Nanobody mutations against a CoA-binding protein

The target is a CoA-binding protein from Bacteria candidate phyla, possibly one domain of it: MKIALFGASPRPDSLALKIQNHTISWNQTFLPINPKYEEIDGIKTYPDLTSLPEMPDLVVFMTNPQISLTLLDQVATKKVKKVWFQPGSFDDSVISKAETLGLKINTTHCILVAPQNLVEEFVNKD

The starting nanobody, numbered sequentially along its chain: DVQLQESGGGLVQAGGSLRLSCAASGSPVSDLWIGWWRQAPGKEREFVARIKDPNNTKLADSVKGRFTISIDSAENTLALQMNRLKPEDTAVYYCFAQQTRLYWGQGTQVTVSS

The predicted pose of the binder on its target:
């Protein structure tokens, strides 16, 4: 499973860095996205979704809702179908746009506490 | 596909040294973001060190000044020299390589006794 993260961060106490370490512990490919950084803890970081070397299976949002709303255009353009919103990354406008774009979304679970098989089912379900 | 095999783990007294090795196949190490992560019991994996070339290395703050990372392009291997080991360094050490995806070795156990 290939997981991309909008809002990746190198800060030691950040939830974004915890998500990176958590998904790496699943032996998954992690693709951090933040134009501010070239690498985060030795993992190559990308400025946007279009610069990824492969299509992700899942896009996770750790951005504020205003930024999340704008970034959904990249998700639609790259034809990624599965989106996972972390708490605080969405509002009603973000949800409406994601649904209008035909995306399958999670708004109910934090990836740090969700069982790995629940995330895998979400990604693999058509 | 890239394959990675770690060696050199073992039991060592606090203050001692170990040298870990990672043999790579399927790609030259010079084409890889390659390094080490570790996982202590009950914890998630954490970054230790990575190398792109001899002049482009990064170490985690917790090991900086004690650990050294290096590559041998002729042998296609990665090494981690670990000095002044502490009990907190006890973990399974994983070699990783990043190309289009992450590749992991099976890990080698390092145990530091007090």
């Amino acid at each position: 499973m290939k997981i991309a993260l909008f809002g990746a961060s190198p800060r030691p106490d950040s939830l974004a860095l915890k998500i990176q370490n958590h998904t790496i512990s699943w032996n998954q490919t992690f693709l951090p996205i933040n134009p501010k950084y070239e690498e985060i803890d030795g993992i190559k970081t990308y400025p946007d979704l279009t610069s990824l070397p492969e299509m992700p299976d899942l896009v996770v949002f750790m951005t504020n809702p205003q930024i999340s709303l704008t970034l959904l255009d990249q998700v639609a353009t790259k034809k990624v179908k599965k989106v996972w919103f972390q708490p605080g990354s969405f509002d009603d406008s973000v949800i409406s746009k994601a649904e209008t774009l035909g995306l399958k979304i999670n708004t109910t679970h934090c990836i740090l506490v969700a069982p790995q098989n629940l995330v895998e089912e979400f990604v693999n379900k058509d | 596909d890239v394959q990675l095999q770690e060696s050199g783990g073992g039991l060592v007294q606090a203050g001692g040294s170990l040298r870990l090795s990672c043999a790579a196949s399927g790609s030259p190490v010079s084409d890889l973001w390659i390094g080490w992560w570790r996982q202590a019991p009950g914890k998630e994996r954490e970054f230790v060190a990575r190398i792109k070339d001899p002049n482009n290395t990064k170490l985690a703050d917790s090991v900086k000044g004690r650990f050294t990372i290096s590559i041998d392009s002729a042998e296609n291997t990665l090494a981690l020299q670990m000095n002044r080991l502490k009990p907190e360094d006890t973990a399974v050490y994983y070699c990783f390589a990043q190309q289009t995806r992450l590749y992991w070795g099976q890990g080698t156990q390092v145990t530091v006794s007090s």

All structures and binding effects here are computed predictions, and none is an experimental measurement.

What does R50S do, when the nanobody's R50, in CDR2, forms a salt bridge with the target's E39? Predicted affinity decreases, and the model cannot place the variant reliably. Serine is short and uncharged, so the loss of the charge pair is the likely cause. The starting design remains the current lead.

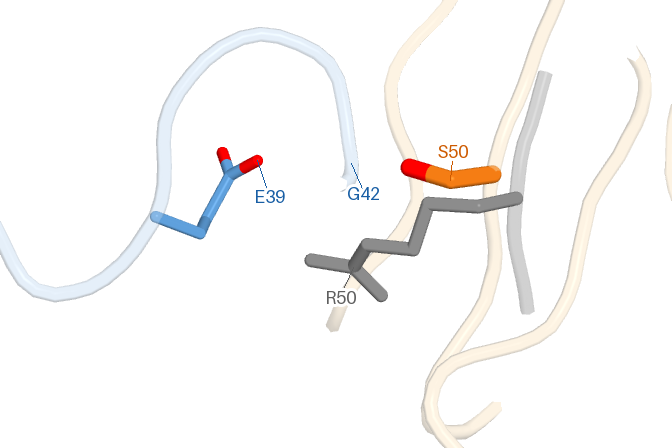
R50S near the target's E39 and G42, with the old side chain gray, the new one orange and target residues blue. Only one of the repeated predictions is pictured each time, with dashes for its possible hydrogen bonds; a bond that most other predictions lack is treated as absent in the text.

How does W33T/Q98F fare? The nanobody's W33, in CDR1, rests against the target's E39 and K44, while Q98, in CDR3, lies along K44 and hydrogen-bonds to its backbone. The predicted effect is negative, with no dependable binding mode. Threonine offers less surface and phenylalanine lacks glutamine's amide, so either could be responsible.

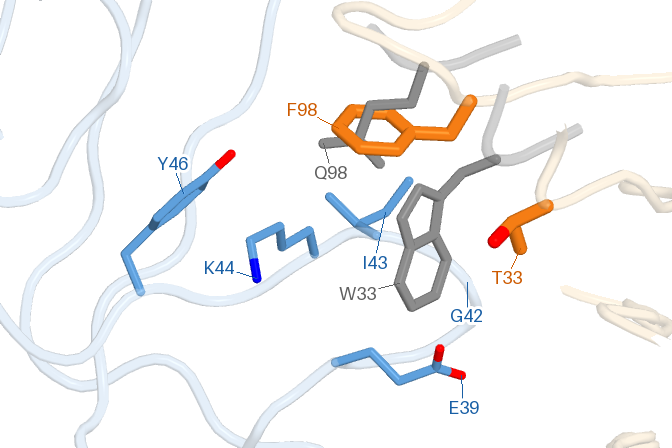
W33T/Q98F with the target's E39, G42, I43, K44 and Y46.

What about Q98W alone, replacing the glutamine that bonds to the backbone of the target's K44? Predicted affinity falls, and the pose is uncertain. A bulky, rigid indole probably cannot reproduce the geometry of that bond.

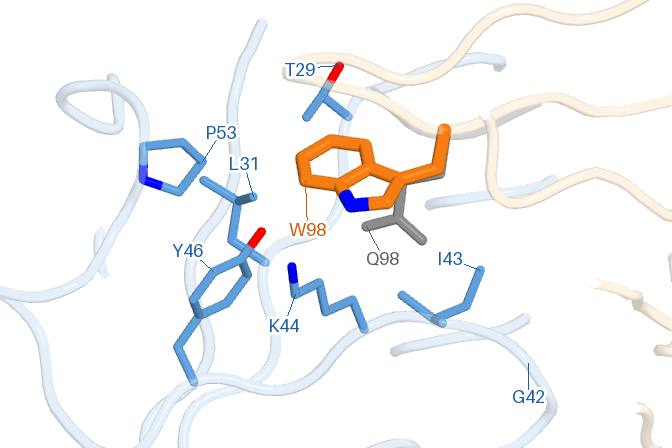
Q98W laid onto the earlier design's pose, near the target's G42, I43, K44 and Y46.

What follows from R101K, at a CDR3 arginine that leans on the target's T29? Predicted affinity is essentially unchanged, so the current lead stays. The lysine only grazes the target's E54, which suggests that arginine's contact with T29 contributes little.

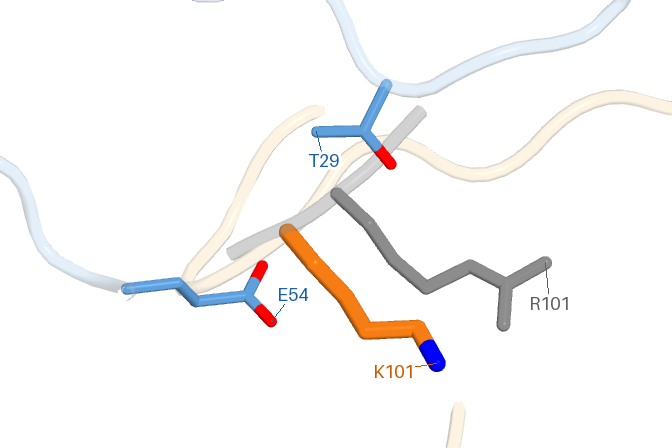
R101K beside the target's T29 and E54.

The nanobody's K58, in CDR2, brushes the target's E39 and D41, and its L102, in CDR3, sits against the target's I43. What does K58H/L102N bring? The predicted effect is negative, and no clear pose emerges. A polar asparagine may suit I43 poorly, and histidine removes most of a positive charge near acidic residues, but this round cannot separate the two.

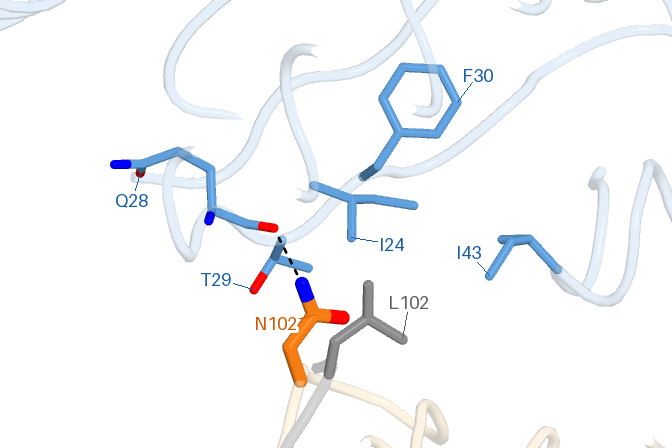
L102N near the target's I24, T29, F30 and I43.

What happens with W33S/F96R, when W33 covers the target's E39 and K44, and F96, in CDR3, only skims G42 and I43? Predicted affinity decreases, leaving the placement unresolved. Serine gives up the broad ring, while arginine may bring a charge into a largely nonpolar spot. Either is a plausible cause.

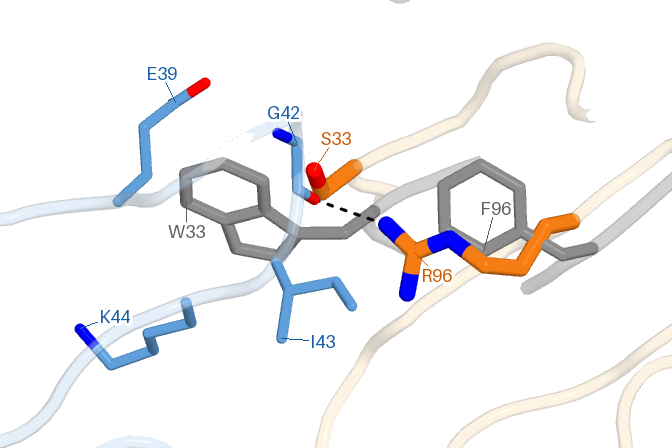
W33S/F96R with the target's E39, G42, I43 and K44.

How does L102W compare, enlarging the residue that meets the target's I43? The predicted effect is neutral, and the mutation is not kept. Tryptophan reaches the target's I24, T29, F30 and I43 and makes a backbone hydrogen bond with T29, while the nanobody's E44 gains contact with the target's S25. The site seems to have room for a large ring, though the contacts do not explain the lack of benefit.

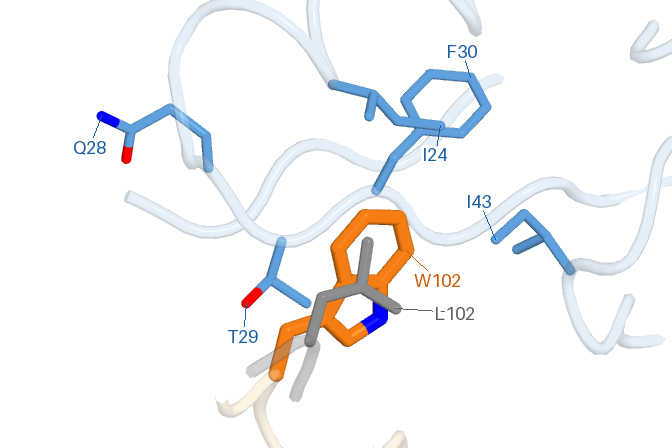
L102W among the target's I24, Q28, T29, F30 and I43.

What does Q98I do in place of the glutamine that lies along the target's K44 and bonds to its backbone? Predicted affinity drops, with no trustworthy pose. Isoleucine is close to glutamine in size but its side chain cannot hydrogen-bond, so bulk alone is unlikely to explain this position's sensitivity.

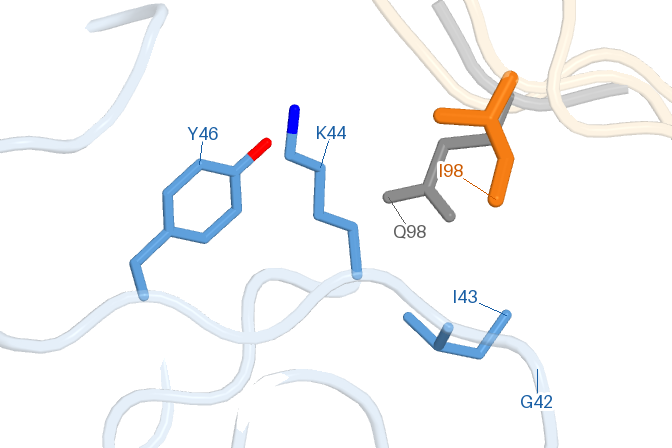
Q98I laid onto the earlier design's pose, beside the target's G42, I43, K44 and Y46.

Where does R101K/L102I lead, changing the residues that touch the target's T29 and I43, respectively? Predicted affinity holds about level, and neither mutation is retained. Isoleucine keeps the I43 contact, lysine lightly touches the target's T29 and E54, and the nanobody's T100 now meets the target's P53. Both swaps preserve side-chain character, which probably explains the similar result.

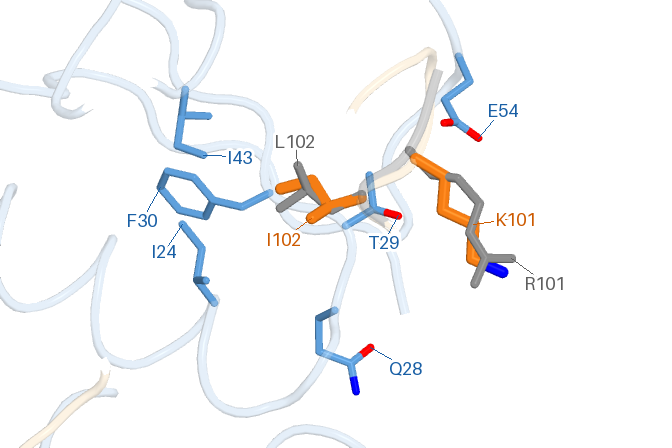
R101K/L102I near the target's I24, T29, I43 and E54.

What comes of F96Y, adding a hydroxyl to the ring that skims the target's G42 and I43? Predicted affinity increases, and this variant becomes the current lead. Y96 hydrogen-bonds to the backbone of G42, and the nanobody's T100 settles against the target's P53. The hydroxyl probably turns a marginal contact into a useful one while preserving the ring.

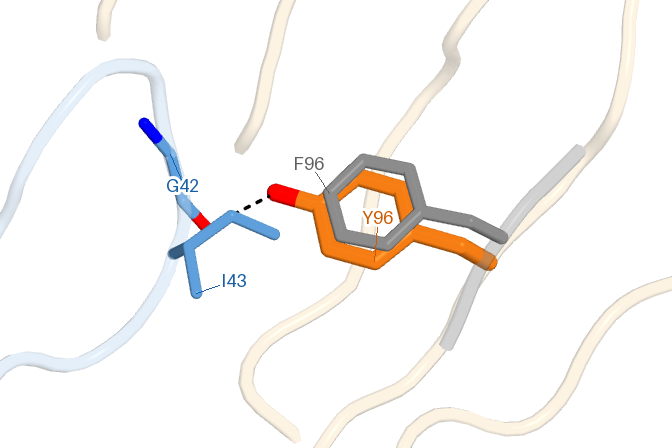
F96Y next to the target's G42 and I43.

In this lead, Q99, in CDR3, grazes the target's K44 and Y46, and L102 lies against I24 and I43. What is the effect of Q99G/L102V? The predicted effect is positive, and both mutations are carried forward. V102 rests on the target's T29 and makes a backbone hydrogen bond with E54, while G99 just reaches P53. The nanobody's Q98 gains a hydrogen bond to the target's Y46. Y96 trades its G42 bond for packing against I43, and T100 loses contact with the target's P53 and E54. A more flexible glycine and a smaller valine may let CDR3 settle differently, though neither can be credited alone.

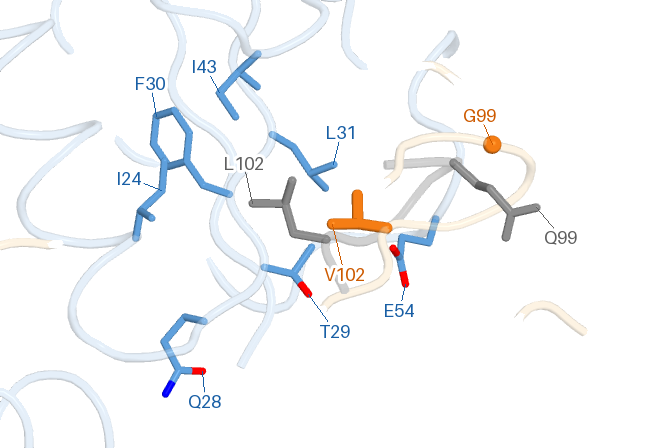
Q99G/L102V near the target's I24, T29, I43 and E54.

How does V102F perform, given valine's contact with the target's T29 and backbone bond with E54? There is no appreciable change in predicted affinity, so valine stays. Phenylalanine keeps both interactions and adds the target's I43. The nanobody's R45 packs against the target's N27 and Y96 regains its G42 bond, but Q98 loses its bond to Y46. These changes may roughly cancel.

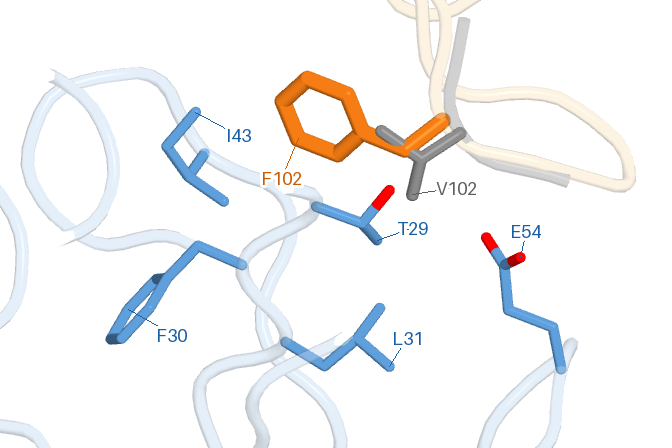
V102F with the target's T29, F30, L31, I43 and E54.

W33 now spans the target's E39, I43 and K44 and bonds to the G42 backbone, while Q98 bonds to the K44 backbone and to Y46. What does W33V/Q98D do? Predicted affinity decreases sharply, and the model finds no convincing arrangement. Valine lacks tryptophan's reach and ring NH, and aspartate is shorter than glutamine and cannot donate a hydrogen bond. Their separate shares are unknown.

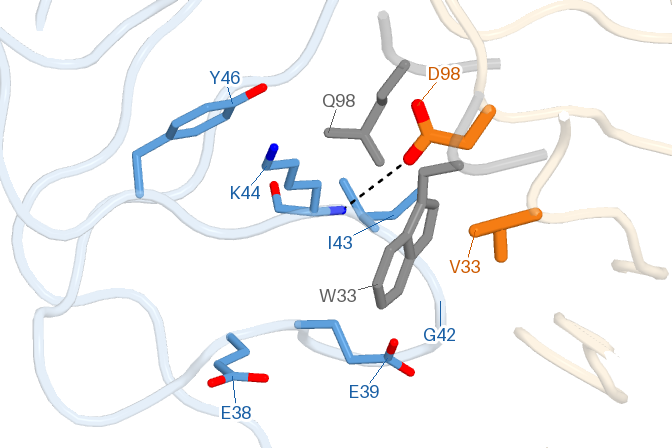
W33V/Q98D near the target's E39, G42, I43, K44 and Y46.

What does Q98I do in the current lead, where glutamine engages the target's Y46 as well as K44? The predicted effect is strongly negative, with no settled pose. As a lone mutation, it supports the inference that the amide's hydrogen bonds help hold CDR3 on the target.

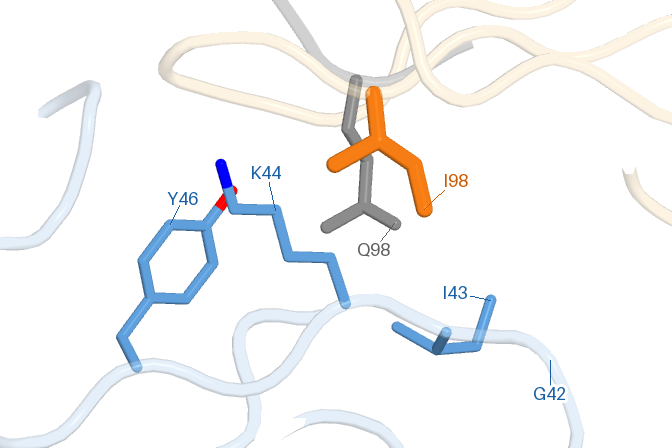
Q98I laid onto the earlier design's pose, with the target's G42, I43, K44 and Y46.

And R50H/Q98Y, when R50 pairs with the target's E39 and touches G42, and Q98 bonds to K44 and Y46? Predicted affinity falls steeply, and the binding mode is undetermined. Histidine is shorter than arginine and mostly neutral, and tyrosine's hydroxyl probably sits too far out to replace the amide. Both positions have proved sensitive alone, so both may contribute.

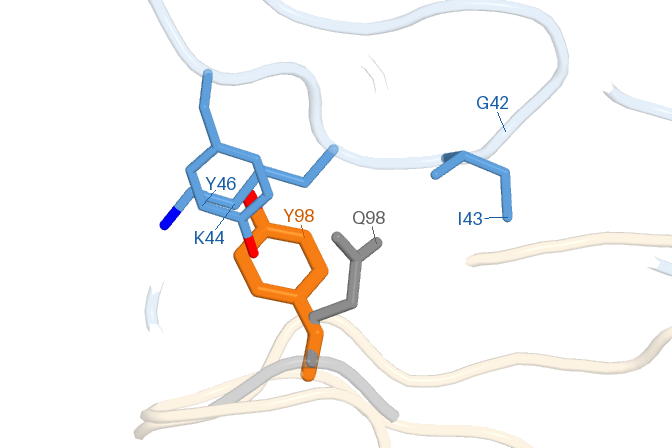
Q98Y laid onto the earlier design's pose, close to the target's G42, I43, K44 and Y46.

The nanobody's K52, in CDR2, has no consistent target contact, while R101 now lies against the target's E54 and forms a salt bridge with it. How does K52T/R101A turn out? Predicted affinity rises, and both mutations join the current lead. T52 makes no lasting contact either, A101 only brushes the target's P53 and E54, and W33 gains packing against the target's G42. The salt bridge appears dispensable, but the contacts do not clearly explain the gain or assign it to one mutation.

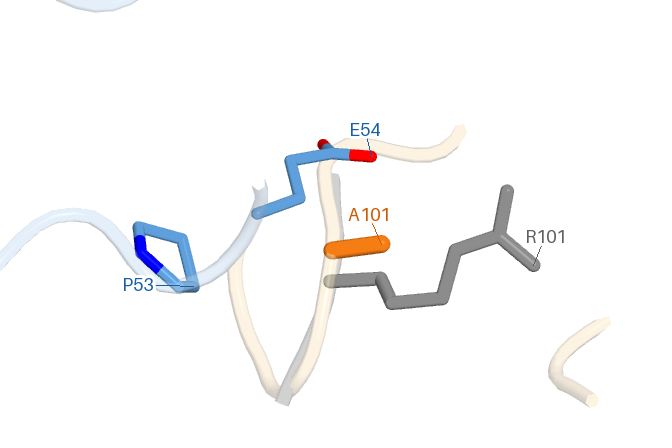
R101A beside the target's P53 and E54.

What about P54G/V102L, where the nanobody's P54, in CDR2, has no steady contact, and V102 touches the target's T29 and bonds through the backbone with E54? The predicted effect is negative, and the pair is set aside. G54 also stays clear of the target. L102 shifts its backbone bond to T29 and contacts T29, F30 and I43, while Y96 regains the G42 bond and Q98 loses the one to Y46. V102F made that same trade without a predicted cost, so a loosened CDR2 may contribute, though glycine is not tested alone.

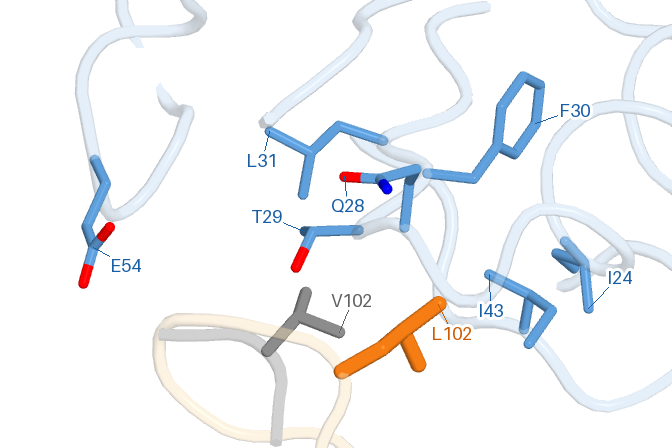
V102L among the target's I24, T29, F30, I43 and E54.

Which design comes out best overall? It carries K52T/F96Y/Q99G/R101A/V102 in place of the starting residues, the valine coming from L102V. Its predicted affinity is far higher than at the start, and its modelled interface is moderately confident.

Its sequence is: DVQLQESGGGLVQAGGSLRLSCAASGSPVSDLWIGWWRQAPGKEREFVARITDPNNTKLADSVKGRFTISIDSAENTLALQMNRLKPEDTAVYYCYAQGTAVYWGQGTQVTVSS

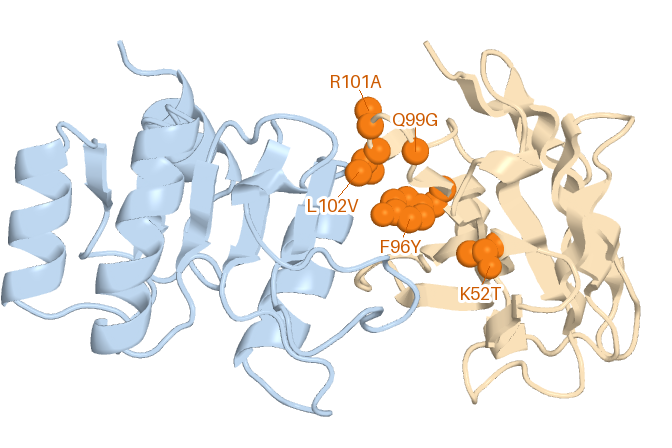
The final complex, with the target pale blue, the nanobody pale orange and the side chains that differ from the start as orange spheres.

What does this target want from a binder? The predictions favor a close fit along the target's stretch from E39 to Y46. That means glutamine at nanobody position 98 to hydrogen-bond with the K44 backbone and Y46, arginine at 50 to pair with E39, and tyrosine at 96 beside G42 and I43. They also favor the broad tryptophan at 33, although it is only ever replaced alongside another mutation.

The nanobody's framework supplies much of the rest, untested by mutation. W37 and W104 cover the target's I24, F47 lies against D41 and G42, and the polar E44 and R45 bond to H22, S25 and N27.

Position 102 accommodates hydrophobic residues of varied size, with valine favored in combination with G99, and position 101 needs no positive charge. The predictions argue against replacing the amide at 98, removing the charge at 50, shrinking the ring at 33, or adding bulk at 102 merely to gain contacts.